# Side-chain recognition between an antibody Fv and a DUF5082 protein

The target is a DUF5082 domain-containing protein from Bacillota, possibly represented here by a single domain.

Target sequence: MSSIVDSIEKEMKRRAYEAAMAILQSYQGQVHEAMEEFQGGIRGFYRANDESIPYWQGEAREAYEWVYADLKQIEARIEATADELVDEISREIARLRRRIEEL

Its site is a helical surface where an acidic stretch lies between a partly nonpolar patch and a group of arginines. The binder is an antibody Fv.

Starting sequences: VH: QITLKESGPTLVKPTQTLTLTCTFSGFSLSTPRIGVSWIRQPPGKALEWLASIYWKDKDDNNPSLKSRLTVTKDTSKNQVVLTMTNMDPVDTATYYCARMVPVSVSSRKLDIWGQGTLVTVSS VL: DIQMTQSPSSLSTSVGDRVTITCRASQDINKVLAWYQQKPGKAPKLLIYAADTLQSGVASRFSGSGSGTDFTFTISSLQPEDVATYFCQQLYSIVSTFGQGTKLEIK

Every structure and binding outcome below is a prediction from a model of the interface, not a measurement. Numbering runs sequentially along each chain and follows no antibody scheme. Binder residues are marked VH or VL, and unmarked residues are the target's. Each mutant is made from, and compared with, the parent sequence, meaning the best design so far.

## 1. VH V105I+S106K

In CDR-H3, VH Val105 rests against His32, Met35, Ala82 and Val86, while VH Ser106 touches Val86 and hydrogen-bonds to Asp83 and Asp87. The mutant is predicted to bind far more weakly. No reliable pose emerges, so crowding by the larger side chains is only a possibility.

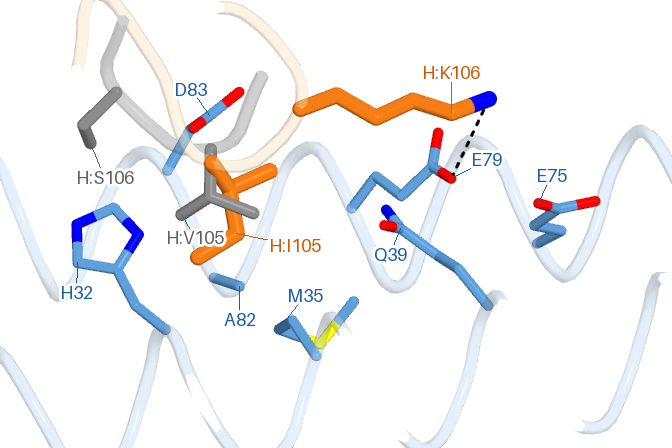
VH V105I+S106K near His32, Met35 and Asp83, with old side chains gray, new ones orange and target residues blue. Here and below, any dashes link polar atoms that lie close in one sampled model; some don't hold up in repeat predictions, and the text doesn't count them.

## 2. VH K56N + VL V95I

VH Lys56 in CDR-H2 forms a salt bridge with Glu84, and VL Val95 in CDR-L3 has no steady contact. This pair is predicted to bind more tightly and enters the parent sequence. VH Asn56 hydrogen-bonds to Glu84, VH Trp55 gains contact with that glutamate, and VL Ile95 grazes Ala94 and Arg98. Closer packing may outweigh the lost salt bridge, though neither substitution is isolated.

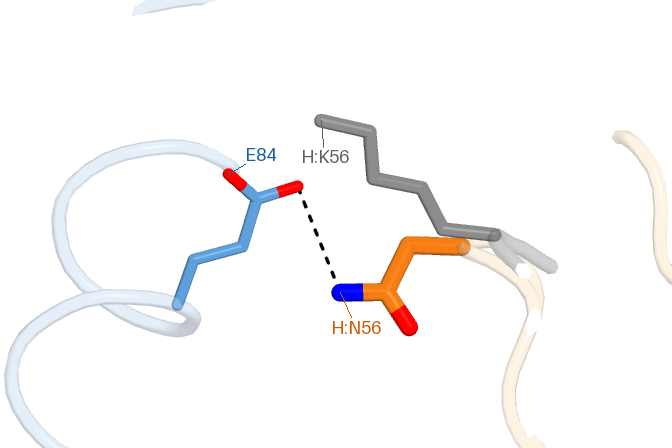
VH K56N beside target Glu84.

## 3. VH S106N

VH Ser106 holds its loop to Asp83 and Asp87 through hydrogen bonds. With asparagine, the Fv is predicted to bind more weakly. VH Asn106 still touches Val86 but loses those bonds, and VH Val105 slips off Val86. The longer amide probably cannot reproduce serine's close approach.

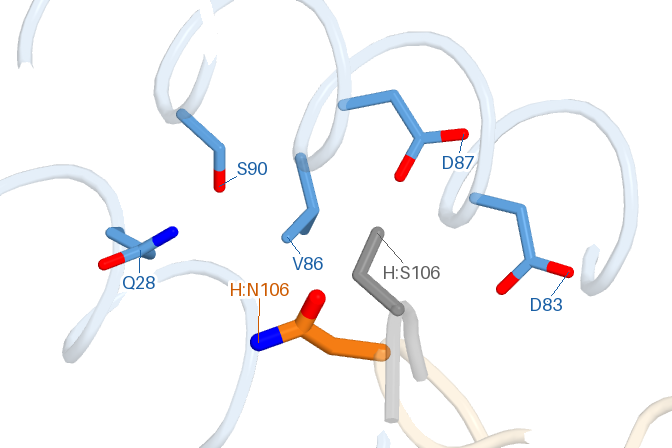
VH S106N among target Asp83, Val86 and Asp87.

## 4. VH R33K

VH Arg33 in CDR-H1 lies across Glu79, Ala80 and Asp83, forming salt bridges with both acids. Although the charge is preserved, the mutant is predicted to bind far more weakly and cannot be placed with confidence. The site seems to need arginine's flat guanidinium group, which can engage two carboxylates at once.

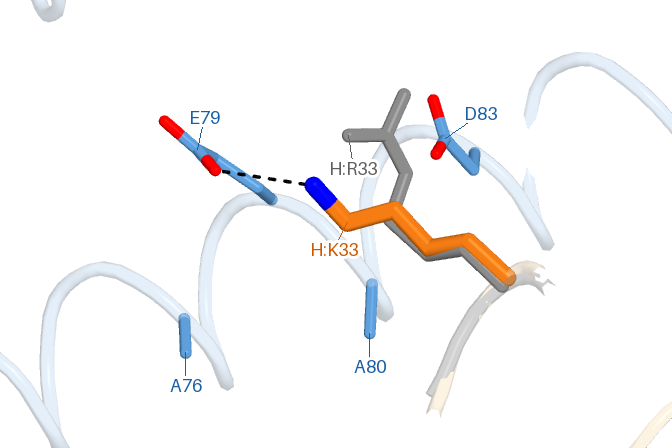
VH R33K with target Glu79, Ala80 and Asp83.

## 5. VH N56H+D60N + VL Y92N

VH Asn56 hydrogen-bonds to Glu84, VH Asp60 pairs with Arg91, and VL Tyr92 brushes Gln25. The combination is predicted to bind more weakly. VH His56 keeps the Glu84 bond, VL Asn92 has no steady partner, and VH Asn60 offers Arg91 only a hydrogen bond. Losing the acid plausibly matters, since Arg91 now also sits near the positive VH Lys58.

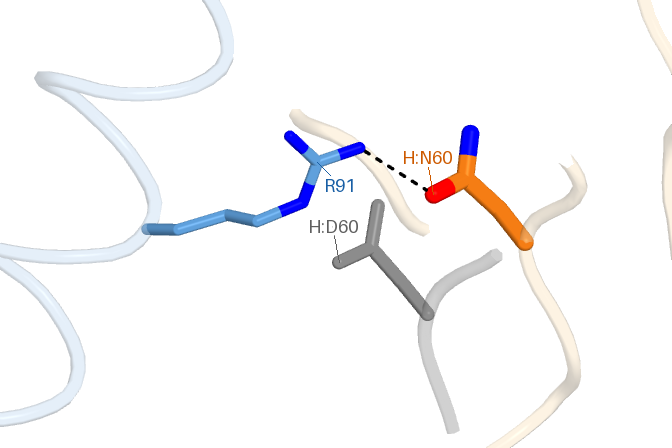
VH D60N beside target Arg91.

## 6. VH W55Y+N56K+S106K

VH Trp55 covers Ala80 and Glu84, VH Asn56 bonds to Glu84, and VH Ser106 bonds to Asp83 and Asp87. This mutant is predicted to bind far more weakly, with no dependable pose. It shares VH S106K with mutant 1, which casts suspicion on that lysine without proving it responsible.

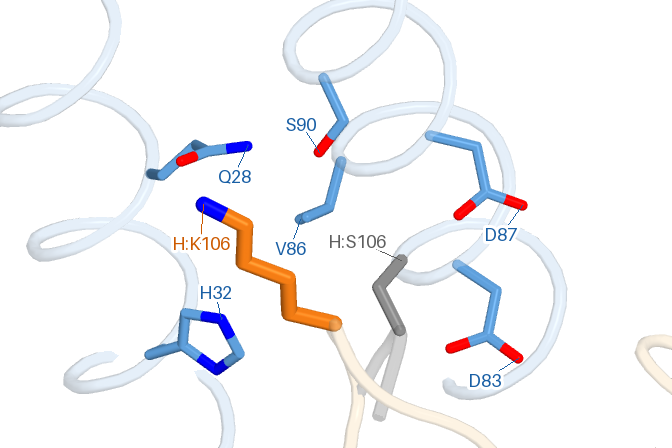
VH S106K overlaid on the parent's pose, near target Asp83, Val86 and Asp87.

## 7. VL N30Y

VL Asn30 in CDR-L1 makes no lasting contact. The tyrosine mutant is predicted to bind more tightly and becomes the parent sequence. Its ring lies against Gly29, His32 and Glu33, and VL Tyr92 gains hydrogen bonds to Gln28 and the Gly29 backbone. The wider footprint apparently repays several losses, including the contacts of VH Trp55 with Ala80 and VH Val105 with Val86.

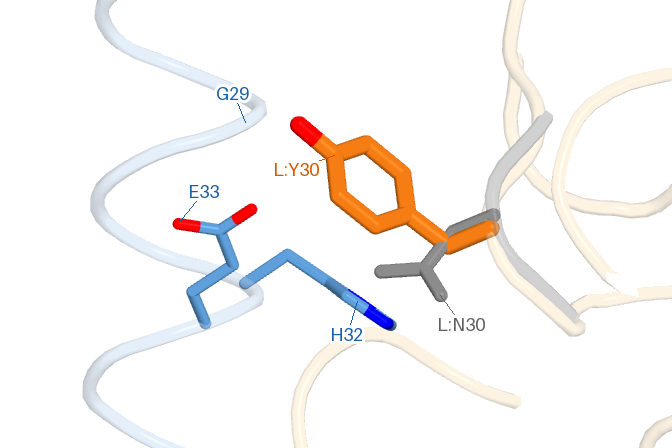
VL N30Y near target Gly29, His32 and Glu33, with the old binder overlaid on the new pose.

## 8. VH R33Y + VL I94Y+I95T

VH Arg33 pairs with Glu79 and Asp83. VL Ile94 sits against Asp87, Ser90 and Arg91, and VL Ile95 against Ala94. Replacing all three gives an Fv predicted to bind far more weakly. Its pose is uncertain, but mutant 4 suggests that losing the arginine could be enough.

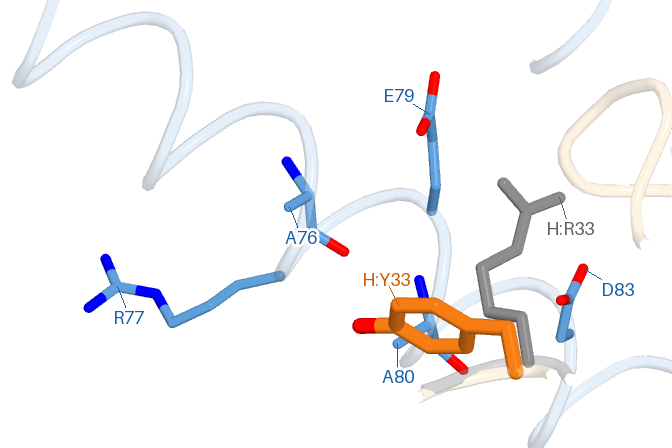
VH R33Y overlaid on the parent's pose, near target Glu79, Ala80 and Asp83.

## 9. VH R33G

Glycine removes the VH Arg33 side chain that spans Glu79, Ala80 and Asp83. The mutant is predicted to bind far more weakly and has no trustworthy pose. Small, aromatic and positively charged replacements have now fared alike, pointing to a need for arginine's shape and charge together.

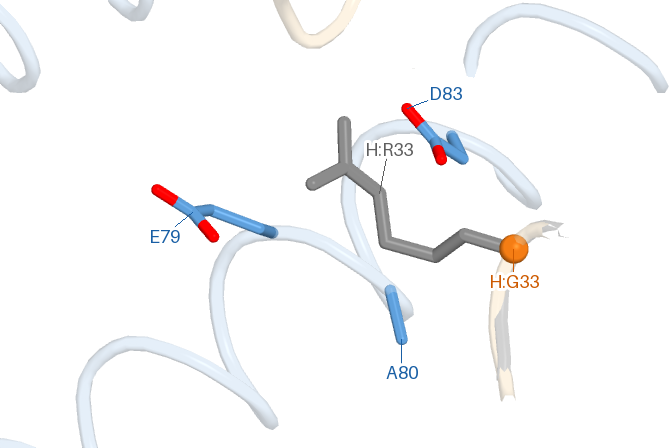
VH R33G overlaid on the parent's pose, beside target Glu79, Ala80 and Asp83.

## 10. VH N56H+K58H

VH Asn56 now only grazes Glu84, while VH Lys58 pairs with Glu88 close to the like-charged Arg91. With two histidines, the Fv is predicted to bind more weakly. VH His56 leans on Glu84, and VH His58 touches and hydrogen-bonds to Arg91. Histidine is mostly neutral, so these contacts may not make up for the Glu88 salt bridge.

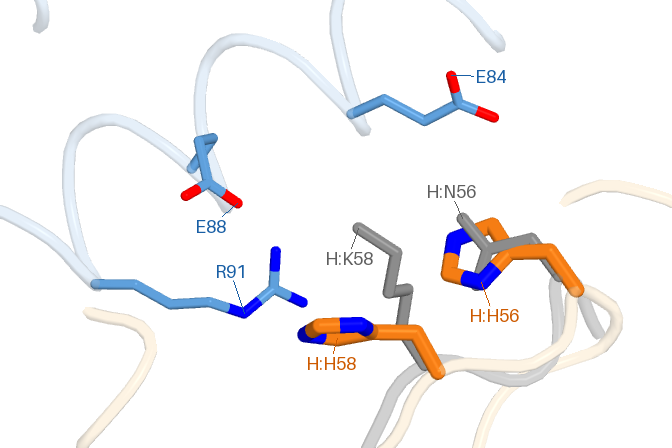
VH N56H+K58H with target Glu84, Glu88 and Arg91.

## 11. VH D59N+S106F

VH Asp59 lightly touches Arg91, and in this parent VH Ser106 bonds to His32 and contacts Val86. The mutant is predicted to bind far more weakly. VH Asn59 has no steady partner, whereas VH Phe106 meets Val31, His32, Met35, Ala82 and Val86. However, VH Arg33 loses its Glu79 salt bridge and its packing against both acids. The ring may gain its contacts at the cost of disturbing that arginine.

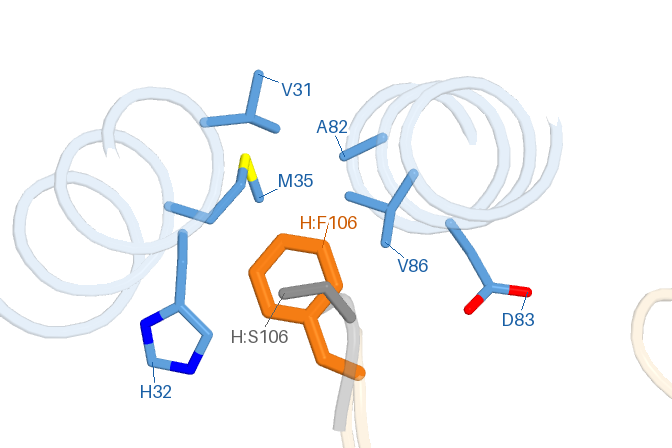
VH S106F among target Val31, His32, Met35, Ala82 and Val86.

## 12. VH V105W + VL Y30E

VH Val105 nestles against Met35 and Ala82, and VL Tyr30 covers Gly29, His32 and Glu33. The pair is predicted to bind far more weakly, and no pose is reliable. Tryptophan may be too large for the patch, and glutamate may be repelled by Glu33, but the effects cannot be separated.

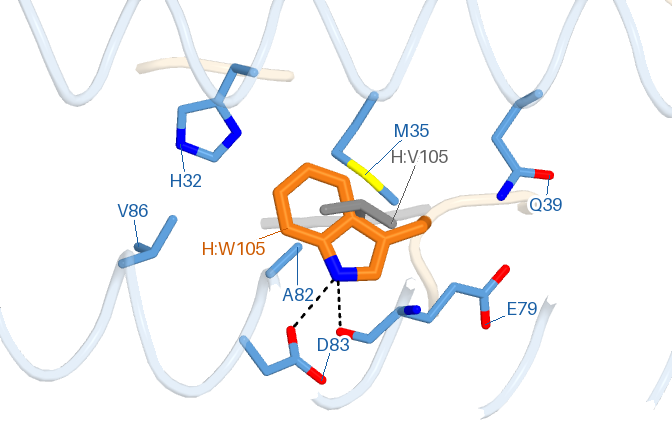
VH V105W near target His32, Met35, Ala82 and Val86.

## 13. VH R108W + VL Q27Y+Y92V

VH Arg108 forms a salt bridge with Asp87, and VL Gln27 skims Gln25 and Arg97. VL Tyr92 engages Gln28, Gly29 and His32. This mutant is predicted to bind far more weakly. Without a credible pose the cause stays open, although removing both a charge pair and an aromatic contact is probably costly.

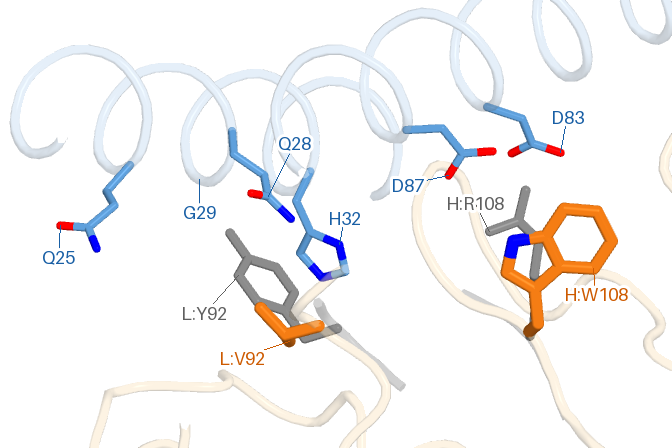
VL Y92V and VH R108W overlaid on the parent's pose, near target Gln28, His32, Asp83 and Asp87.

## 14. VL Y30L

VL Tyr30 lies along the helix at Gly29, His32 and Glu33. The leucine version is predicted to bind more weakly. VL Leu30 finds no steady contact, and VL Tyr92 lets go of Gln28 and Gly29, though a few contacts return elsewhere. Since neither asparagine nor leucine engages this helix, tyrosine's reach and flat ring seem more useful than hydrophobicity alone.

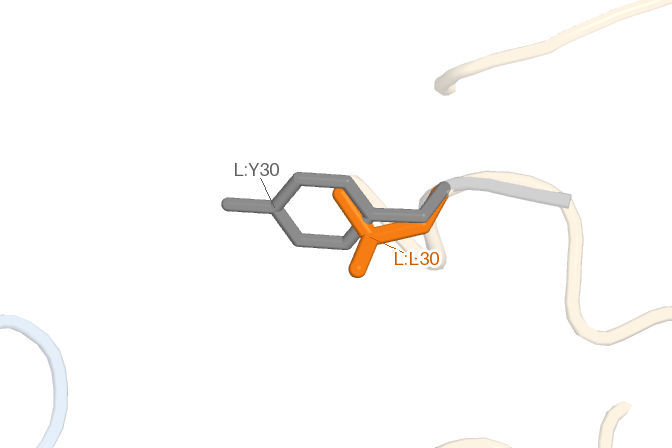
VL Y30L, with the old binder overlaid on the new pose and no target residue near enough to draw.

## 15. VH V105Y

VH Val105 occupies the nonpolar patch at Met35 and Ala82. With tyrosine there, the Fv is predicted to bind more weakly. VH Tyr105 reaches Glu36 and Arg43, hydrogen-bonding to the latter, while its backbone bonds to His32 and Gln39. It seems to trade a snug nonpolar fit for less useful polar contacts.

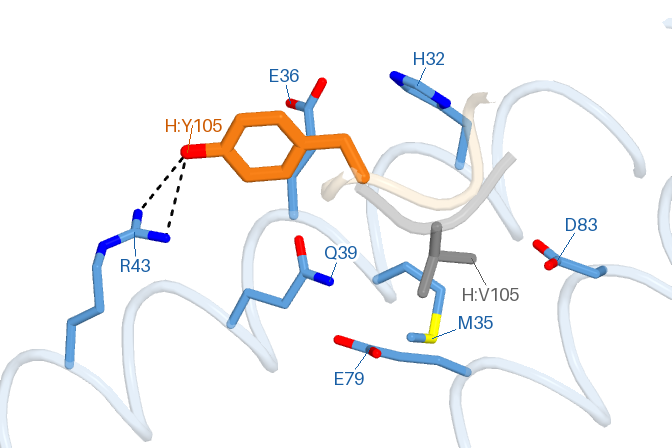
VH V105Y with target His32, Met35, Glu36, Gln39 and Arg43.

## 16. VH M100Y+P102S+R108K

Within CDR-H3, VH Met100 and VH Pro102 have no steady target contact, and VH Arg108 pairs with Asp87. The mutant is predicted to bind more tightly, and all three substitutions are carried forward. VH Ser102 hydrogen-bonds to Asp83, VH Lys108 forms a salt bridge with it, and VH Tyr100 stays off the target. VH Ser104 and the VH Val105 backbone now engage Glu79, although VH Arg33 loses its salt bridge there. The loop probably settles better around the acids, but no single substitution can be credited.

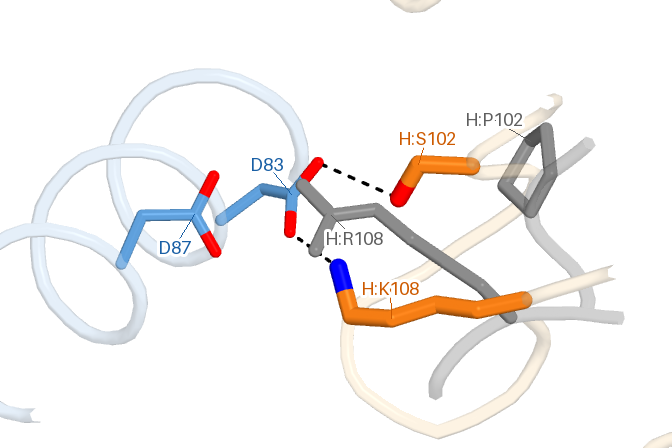
VH P102S+R108K with target Asp83 and Asp87.

## 17. VH D60R+S106G

VH Asp60 pairs with Arg91, and VH Ser106 now just brushes His32. The double mutant is predicted to bind far more weakly. VH Arg60 gains a salt bridge to Asp87 but sits beside Arg91, VH Gly106 still grazes His32, and VH Arg33 loses its Asp83 salt bridge. Charge repulsion and a looser loop may both contribute.

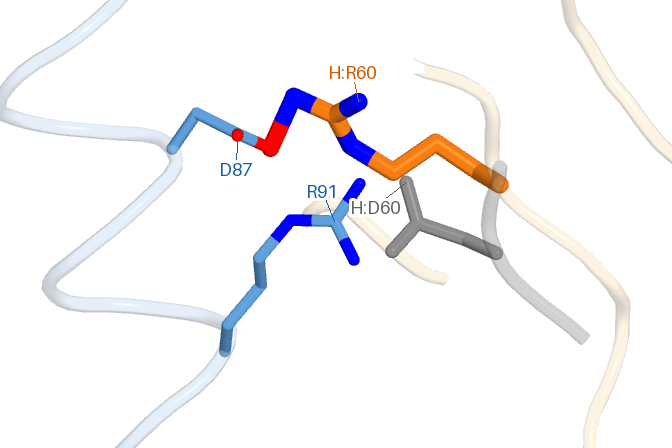
VH D60R beside target Asp87 and Arg91.

## 18. VL I94S

VL Ile94 lies against Asp87, Ser90 and Arg91, with its backbone bonded to Ser90. The serine mutant is predicted to bind more weakly. The backbone bond survives, but the packing disappears, as does the salt bridge between VH Arg33 and Asp83. Nonpolar bulk appears useful here even among polar neighbors.

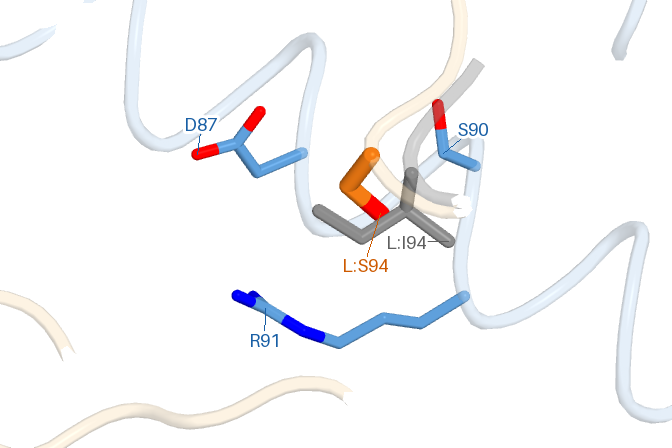
VL I94S with target Asp87, Ser90 and Arg91.

## What the target asks of a binder

Mutant 16 is the best design, predicted to bind far more tightly than the start, with a confidently modeled interface. It carries VH K56N+M100Y+P102S+R108K and VL N30Y+V95I.

Final sequences: VH: QITLKESGPTLVKPTQTLTLTCTFSGFSLSTPRIGVSWIRQPPGKALEWLASIYWNDKDDNNPSLKSRLTVTKDTSKNQVVLTMTNMDPVDTATYYCARYVSVSVSSKKLDIWGQGTLVTVSS VL: DIQMTQSPSSLSTSVGDRVTITCRASQDIYKVLAWYQQKPGKAPKLLIYAADTLQSGVASRFSGSGSGTDFTFTISSLQPEDVATYFCQQLYSIISTFGQGTKLEIK

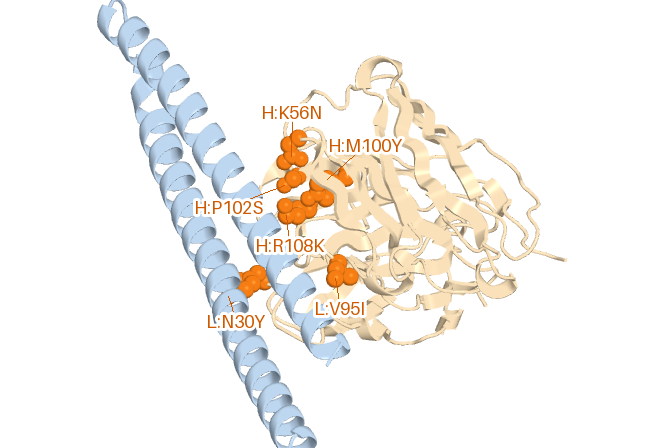
The final complex, with the target pale blue, the binder pale orange and side chains that differ from the start as orange spheres.

At the acidic center, Glu79 and Asp83, the predictions strongly favor VH Arg33, which even lysine does not replace. VH Ser102 and VH Lys108 add partners for Asp83 and are favored as a set with VH Tyr100. Nearby, the predictions favor compact residues: VH Val105 for the patch at Met35, Ala82 and Val86, and VH Ser106 beside it.

Along the same stretch of helix, complementary charges are favored, with VH Lys58 facing Glu88 and VH Asp60 facing Arg91, although neither is varied alone. The light chain supplies shape. VL Tyr30 and VL Tyr92 cover the helix from Gln28 to Glu33, while the branched VL Ile94 and VL Ile95 rest around Ser90 and Ala94.

The predictions argue against replacing VH Arg33, enlarging VH positions 105 or 106, removing the acid opposite Arg91, or trimming VL Tyr30 and VL Ile94. They favor new contacts that extend the interface while keeping the acidic center paired and the nonpolar patch snugly filled.